# Reading the interface between a minibinder and a WYL domain-containing protein

The starting design was a helical minibinder of 68 residues, modelled against a WYL domain-containing protein with its third helix making most of the contacts. The target sequence may represent a single domain of that protein.

Target sequence: MNNIICSAISSRKILRFYYNGGYITVEPYCHGIGRTGNELLRAFQIGGYSESGNPVHWKLFSVNKISNISITDEEFPGYRPEYNPKDPAMDKIYCCV

Starting design: SAEERARRRRIANRAAEEAVRRWRRERRPREAVRVAREFQNVHAGYLDVDTLNKLLDVLLEAQRALAQ

Predicted complex (target, then binder):
């Protein structure tokens, strides 16, 4: 899992994966470990399913709930406003934009 | 200790969920932005992923209300 996520982050490729009942498409920004030792992904969702009805917004994902992950051919610029590369939810960061 | 960290997480998550409920009930957008940002910047390490995402929704909704 880390290899595909960090590959997408470093190459600034859009990811698609299944999460909490639907497929979503995201711009992946930061991957690391939270305080409880769980792996996290900070990403900007650009499309797909949203439980809350806010499908285009910043999200945090638990990596262990991600399935059917794939890197798309589409690139993203990697400088959205409000992005914090020192993500306060993460104790250790593996890779980030 | 593990017990103290677990207690802090429970307290933080309860306070965050109350902040979400207050936004839904009171609809005070400037207060909601301030509180949601505080949780995201100061307390994020103690919050569940689902709770953090609810606070992101509060922030988005409150900012949209201020823009109108």
């Amino acid at each position: 899992m880390n290899n595909i996520i960090c590959s997408a982050i470093s190459s600034r490729k859009i990811l698609r994966f299944y999460y909490n009942g639907g497929y979503i498409t995201v711009e992946p920004y930061c991957h690391g470990i939270g305080r409880t030792g769980n792996e996290l992904l900070r990403a900007f969702q650009i499309g797909g399913y949203s439980e809350s009805g806010n499908p285009v917004h910043w999200k945090l994902f638990s990596v262990n709930k991600i399935s059917n992950i794939s890197i798309t051919d589409e690139e993203f610029p990697g400088y959205r406003p409000e992005y914090n590369p020192k993500d306060p939810a993460m104790d250790k960061i593996y890779c980030c934009v | 200790s593990a017990e103290e960290r677990a207690r802090r997480r429970r307290i933080a998550n309860r306070a965050a969920e109350e902040a979400v409920r207050r936004w839904r009930r009171e609809r005070r957008p400037r207060e909601a932005v301030r509180v949601a940002r505080e949780f995201q910047n100061v307390h994020a390490g103690y919050l569940d992923v689902d709770t953090l995402n609810k606070l992101l929704d509060v922030l988005l909704e409150a900012q949209r209300a201020l823009a109108q």

All structures and binding effects described here were predicted by a model, and none was measured in an experiment.

Along helix 3, the binder's Val49 rested against target Leu60, while its Asn53 hydrogen-bonded to that residue's backbone. Binder Leu56 lay against target Lys59, and the binder's own Leu60 met target Asn54 and His57. Binder Asp57 hydrogen-bonded to target Ser52 and Asn54, and binder Arg64 also bonded to the latter. From helix 2, Ala44 touched target Pro88 and Ala89, and Tyr46 leaned on target Arg35. Helix 1 placed Arg9 against target Thr36.

Each variant was built from and compared with the current lead, meaning the best design up to that point.

## Helix 3 and the amino terminus

Replacing binder Leu56 with Arg was expected to hurt greatly. The leucine had lain against target Lys59, and with arginine the model could not place the binder reliably. A long, positive side chain may have been unwelcome beside that positive lysine.

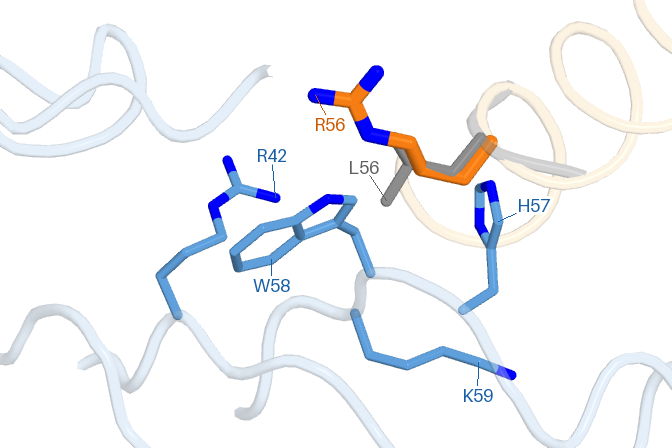
Leu56 to Arg, laid onto the earlier design's pose, with the old side chain gray, the new one orange, and target Arg42, His57, Trp58 and Lys59 blue. Throughout, dashed lines are the polar contacts of just the one model drawn; some don't hold up in repeat predictions, and the text doesn't count them.

Ser1 to Gly, at the binder's amino terminus, made essentially no predicted difference. Neither residue kept up any contact with the target, so the lost hydroxyl probably had no role at the interface. Serine was retained.

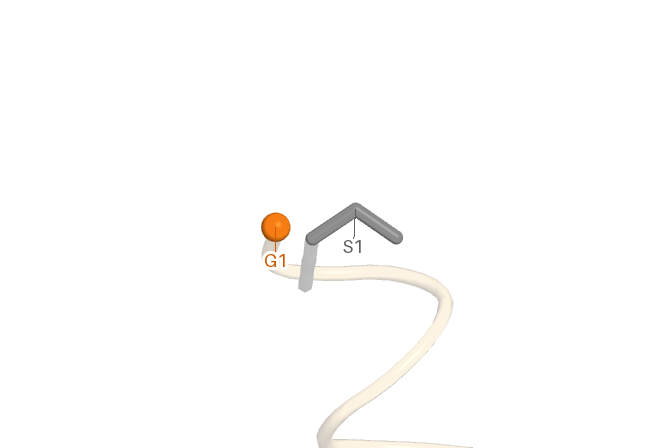
Ser1 to Gly, with no target residue near enough to draw.

Asp57 to Pro was expected to hurt badly. The binder's aspartate had hydrogen-bonded to Ser52 and Asn54 in a target loop, whereas the variant had no dependable bound arrangement. Proline lacks both a polar side chain and the backbone amide hydrogen that a helix needs, so it may have removed those bonds and distorted helix 3.

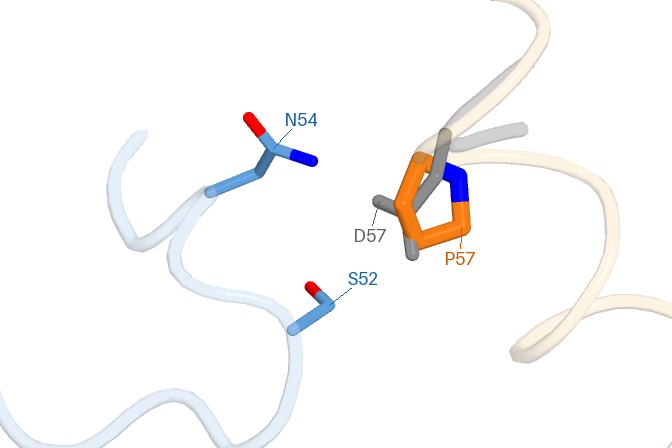
Asp57 to Pro, laid onto the earlier design's pose, beside target Ser52 and Asn54.

Together, Leu52 to Lys and Leu56 to Val were predicted to do severe harm. Binder Leu52 had grazed target Leu60 and Ala89, and binder Leu56 had met target Lys59, but the variant's placement was uncertain. Lysine might have been repelled by nearby target Arg42, and valine is shorter than leucine and less suited to helices. Neither could be blamed separately.

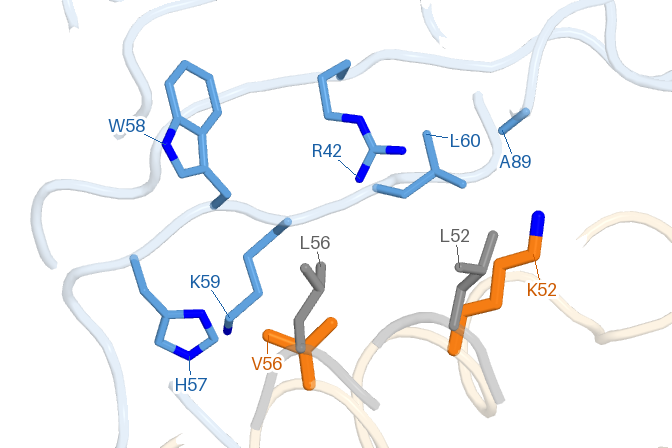
Leu52 to Lys and Leu56 to Val, near target Arg42, His57, Lys59 and Leu60.

A large predicted loss also followed Val49 to His. The binder's valine had made a hydrophobic contact with target Leu60, and no convincing complex emerged with histidine. Its larger, polar ring probably suited that surface poorly.

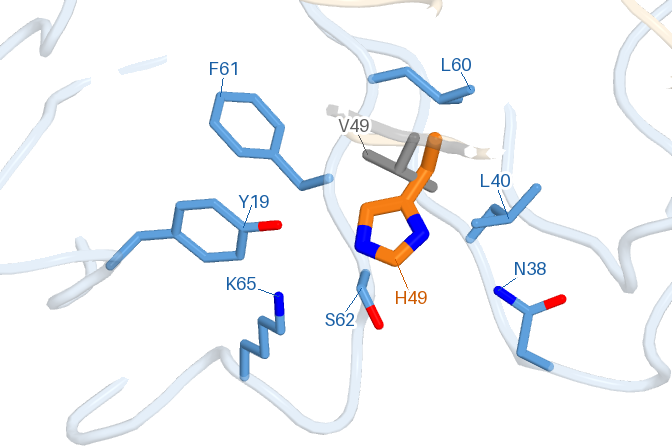
Val49 to His among target residues including Tyr19, Leu40, Leu60 and Phe61.

## Helix 2 and the rim of the interface

Gly45 to Glu was expected to hurt sharply. The binder's glycine had just brushed target Arg35, Pro88 and Ala89, and the variant could not be positioned with confidence. Although glutamate can pair with arginine, there may have been too little room for it here.

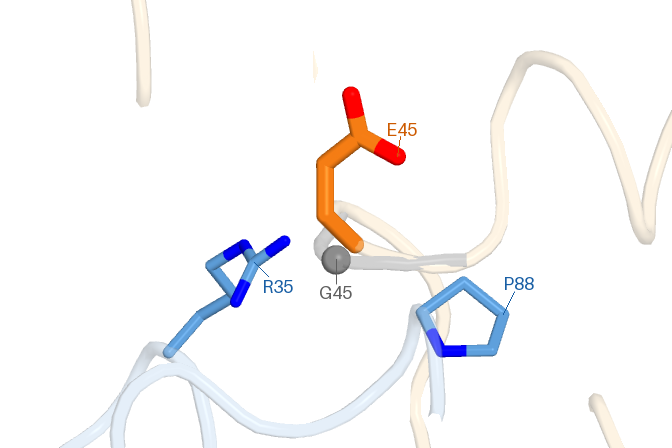
Gly45 to Glu beside target Arg35 and Pro88.

The variant combining Arg37 to Lys with Glu61 to Asp was expected to hurt, though less drastically. Binder Arg37 had lacked a lasting target contact, and binder Glu61 had only skimmed target Asn54. Both charges were preserved, yet the modelled complex became uncertain, a result those contacts did not explain.

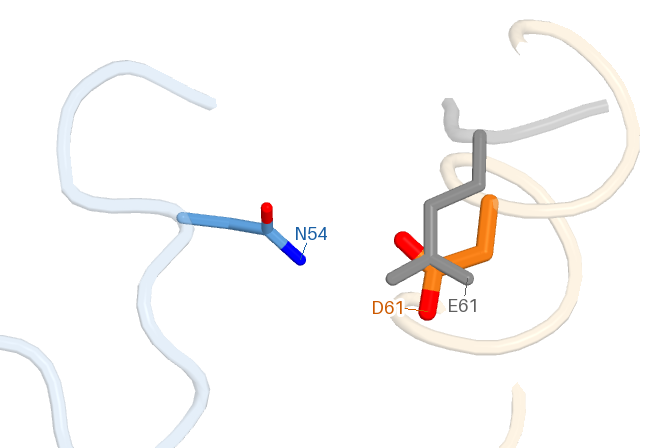
Glu61 to Asp near target Asn54.

On its own, Glu61 to Leu carried a heavy predicted penalty. A marginal contact with target Asn54 gave way to an unreliable placement of the whole binder. So faint a contact hardly accounted for this, though a greasy side chain may have been unsuitable at a polar edge.

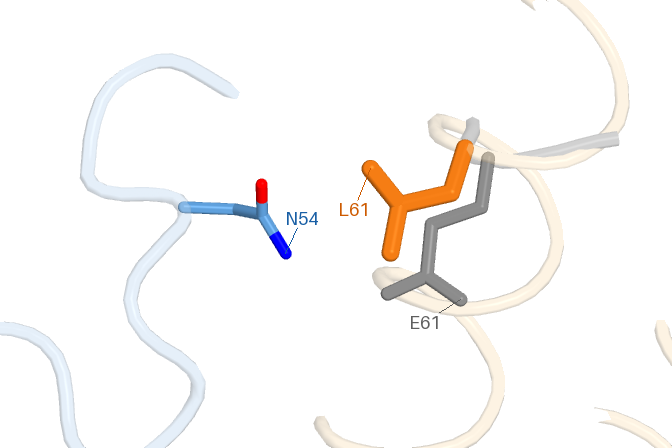
Glu61 to Leu near target Asn54.

Ala44 to Met, paired with Val49 to Asn, was expected to hurt greatly. The binder's alanine had fitted against target Pro88 and Ala89, and its valine against target Leu60. Afterwards the model found no trustworthy fit. Crowding by methionine, the polarity of asparagine, or both could have been responsible.

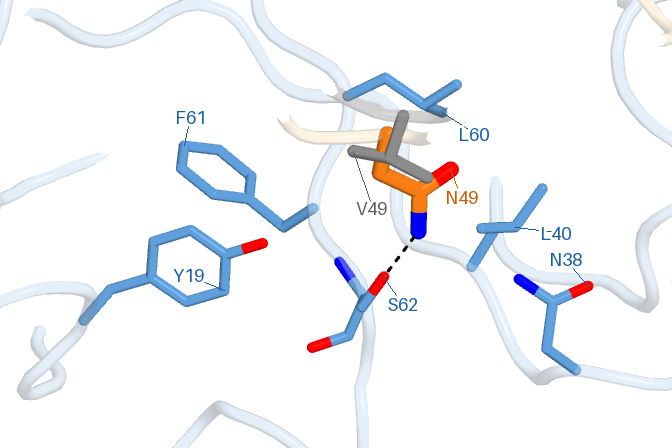
Val49 to Asn among target residues including Tyr19, Leu40, Leu60 and Phe61.

The prediction for Gln40 to Phe was strongly unfavorable. The binder's glutamine had scarcely reached target Pro88, and the variant's position was unresolved, leaving no clear explanation in the contacts.

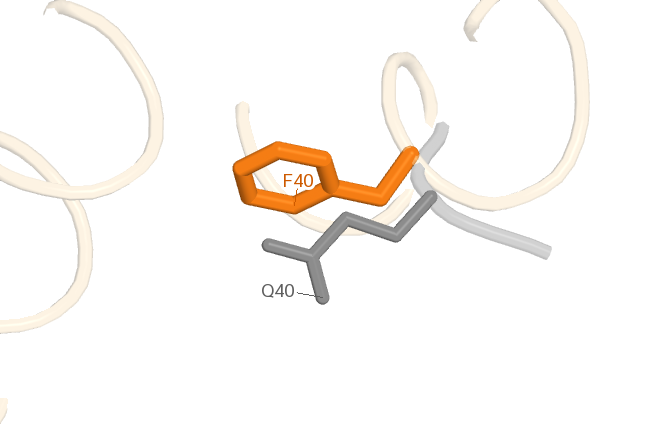
Gln40 to Phe, with no target residue within drawing distance.

Gln40 to Val was also expected to hurt, but by less. Again the slight touch on target Pro88 gave way to an uncertain complex. Since both a large and a small hydrophobic residue fared worse, this binder position may have preferred a polar, helix-friendly side chain. The starting design remained the current lead.

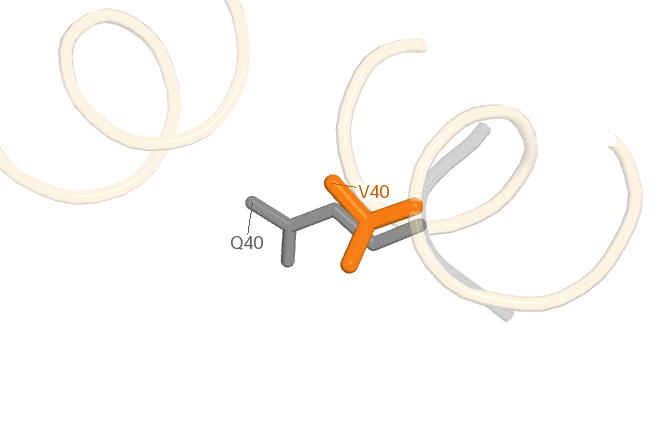
Gln40 to Val, with no target residue close enough to appear.

## Around target Arg35, His57 and Pro88

Arg5 to Asp and Leu56 to Gln, made together, were expected to help greatly. Binder Arg5 had had no regular partner, whereas Asp5 formed a salt bridge with target Arg35. Binder Gln56 exchanged the leucine's contact with target Lys59 for contacts with target His57 and Trp58, including a hydrogen bond to His57. Binder Tyr46 also gained a hydrogen bond to target Arg35.

The charge reversal plausibly turned repulsion into attraction, while glutamine offered hydrogen bonding without the positive charge of the arginine tried earlier. Their contributions could not be separated, and both replacements entered the current lead.

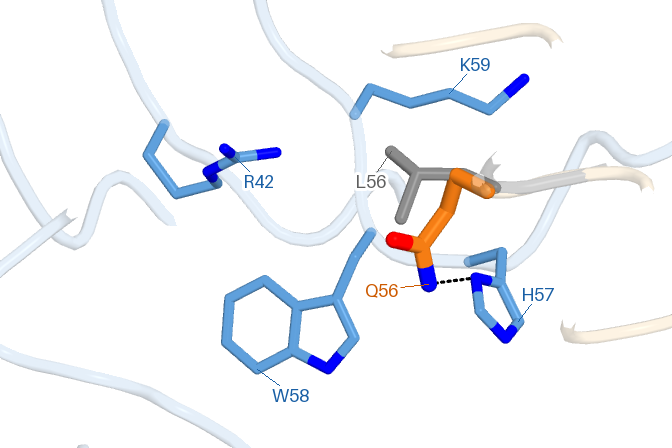
Leu56 to Gln beside target Arg42, His57, Trp58 and Lys59.

Against this lead, Ala44 to Ile was predicted to hurt severely. The binder's small methyl group had nestled against target Pro88 and Ala89, and with isoleucine no reliable complex was found. This suggested a tight space, consistent with the earlier variant containing methionine.

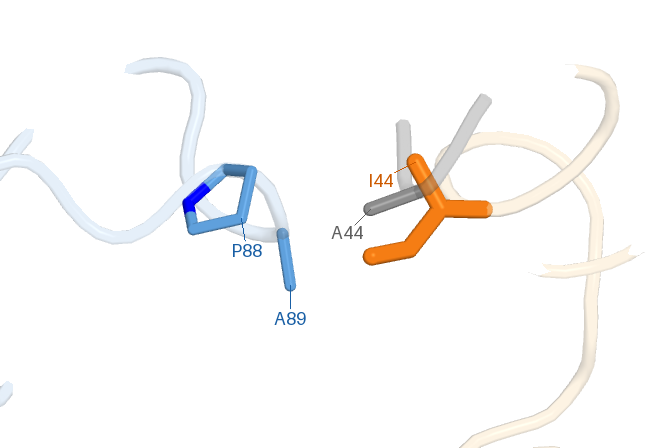
Ala44 to Ile facing target Pro88 and Ala89.

Combining Asn41 to His with Tyr46 to Lys brought another large predicted loss. Binder Asn41 had lightly touched target Pro88, while binder Tyr46 had both leaned on and hydrogen-bonded to target Arg35. The variant's placement was doubtful. Trading the aromatic ring for a positive charge beside arginine was a plausible cause, although histidine may have contributed.

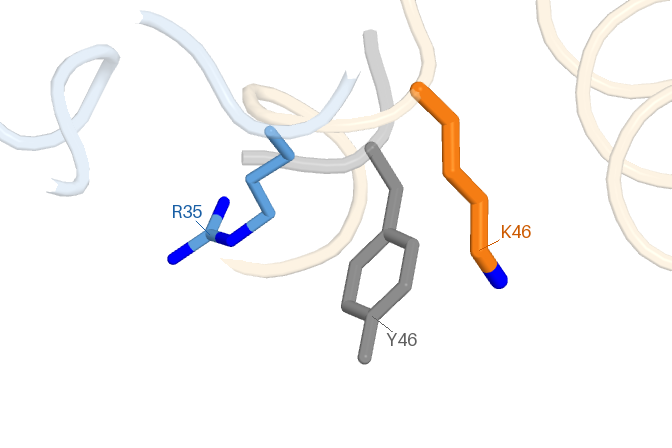
Tyr46 to Lys beside target Arg35.

Gly45 to Ala was expected to help, and it joined the current lead. Like glycine, the binder's alanine only brushed target Arg35, Pro88 and Ala89, so the contacts did not explain the gain. Alanine favors helices more than glycine does, and it may have steadied helix 2 while fitting where glutamate could not.

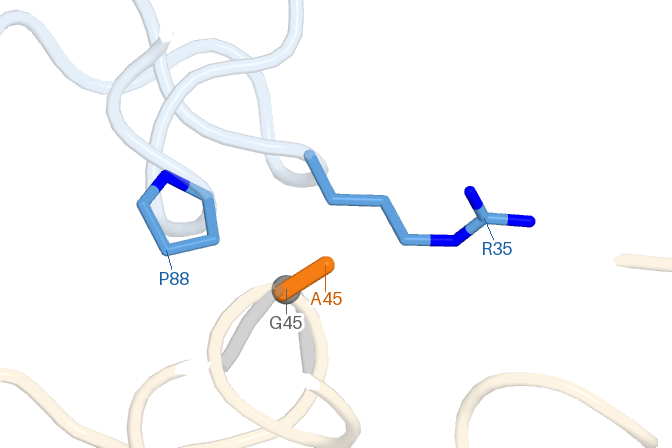
Gly45 to Ala beside target Arg35 and Pro88.

## The target strands at Arg42 and Leu60

Leu52 to Asp was predicted to help and was carried forward. In the current lead, binder Leu52 had rested on target Leu60. Aspartate kept that contact and added a salt bridge with target Arg42. Elsewhere, binder Arg37 gained a salt bridge with target Glu82 and binder Val49 reached target Phe61, while binder Gln56 lost its contact with target Trp58. Charge pairing was the likely benefit, which also fitted the poor showing of the variant with lysine at this position.

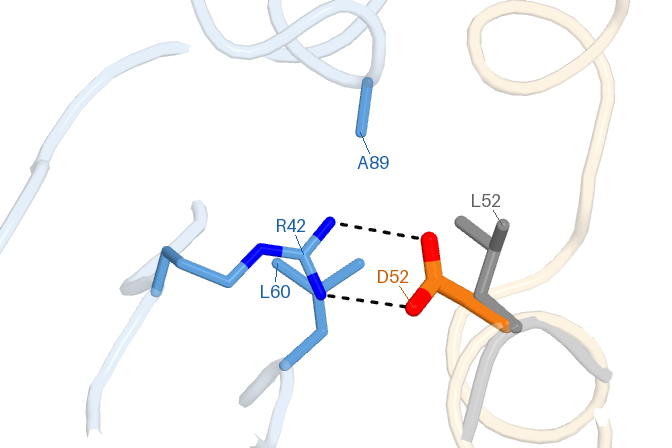
Leu52 to Asp near target Arg42, Leu60 and Ala89.

## The interface as a whole

The best design overall carried Arg5 to Asp, Gly45 to Ala, Leu52 to Asp and Leu56 to Gln. In the predictions it ranked far above the starting design, and its interface was modelled with confidence.

Final design: SAEEDARRRRIANRAAEEAVRRWRRERRPREAVRVAREFQNVHAAYLDVDTDNKLQDVLLEAQRALAQ

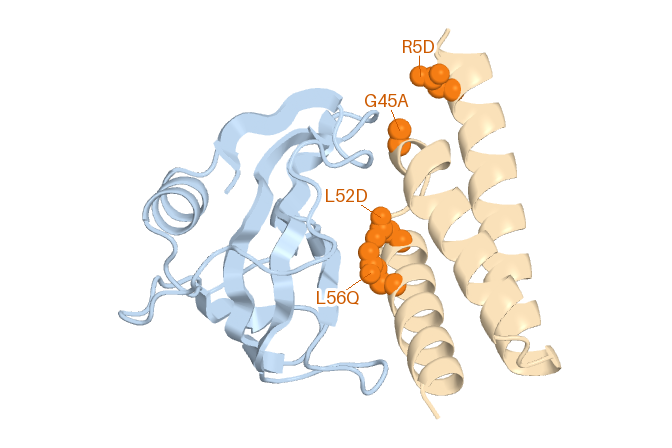
The whole final complex, with the target pale blue, the binder pale orange and the side chains that differ from the start as orange spheres.

The predictions favored a binder that met the target's arginines with acidic side chains: Asp5 for target Arg35, accompanied by the ring and hydrogen bond of binder Tyr46, and Asp52 for target Arg42. Binder Arg37 supplied the opposite charge to target Glu82. Near target Pro88 and Ala89, small residues were preferred, with alanine at binder positions 44 and 45. In the final complex, the latter's backbone hydrogen-bonded to that of target Pro88.

On helix 3, the favored design set compact, hydrophobic Val49 against target Leu60 and Phe61, and its own Leu60 against target Asn54 and His57. Polar residues lay between them, with binder Asn53 bonding to the target's Leu60 backbone, binder Gln56 to target His57, and binder Asp57 to target Ser52 and Asn54.

In the binder, the predictions argued against bulk at positions 44 and 45, polar residues at 49, arginine at 56, proline at 57, and hydrophobic residues at 40 and 61. Lysine at 46 or 52 also looked unfavorable, although each was tried only alongside another replacement.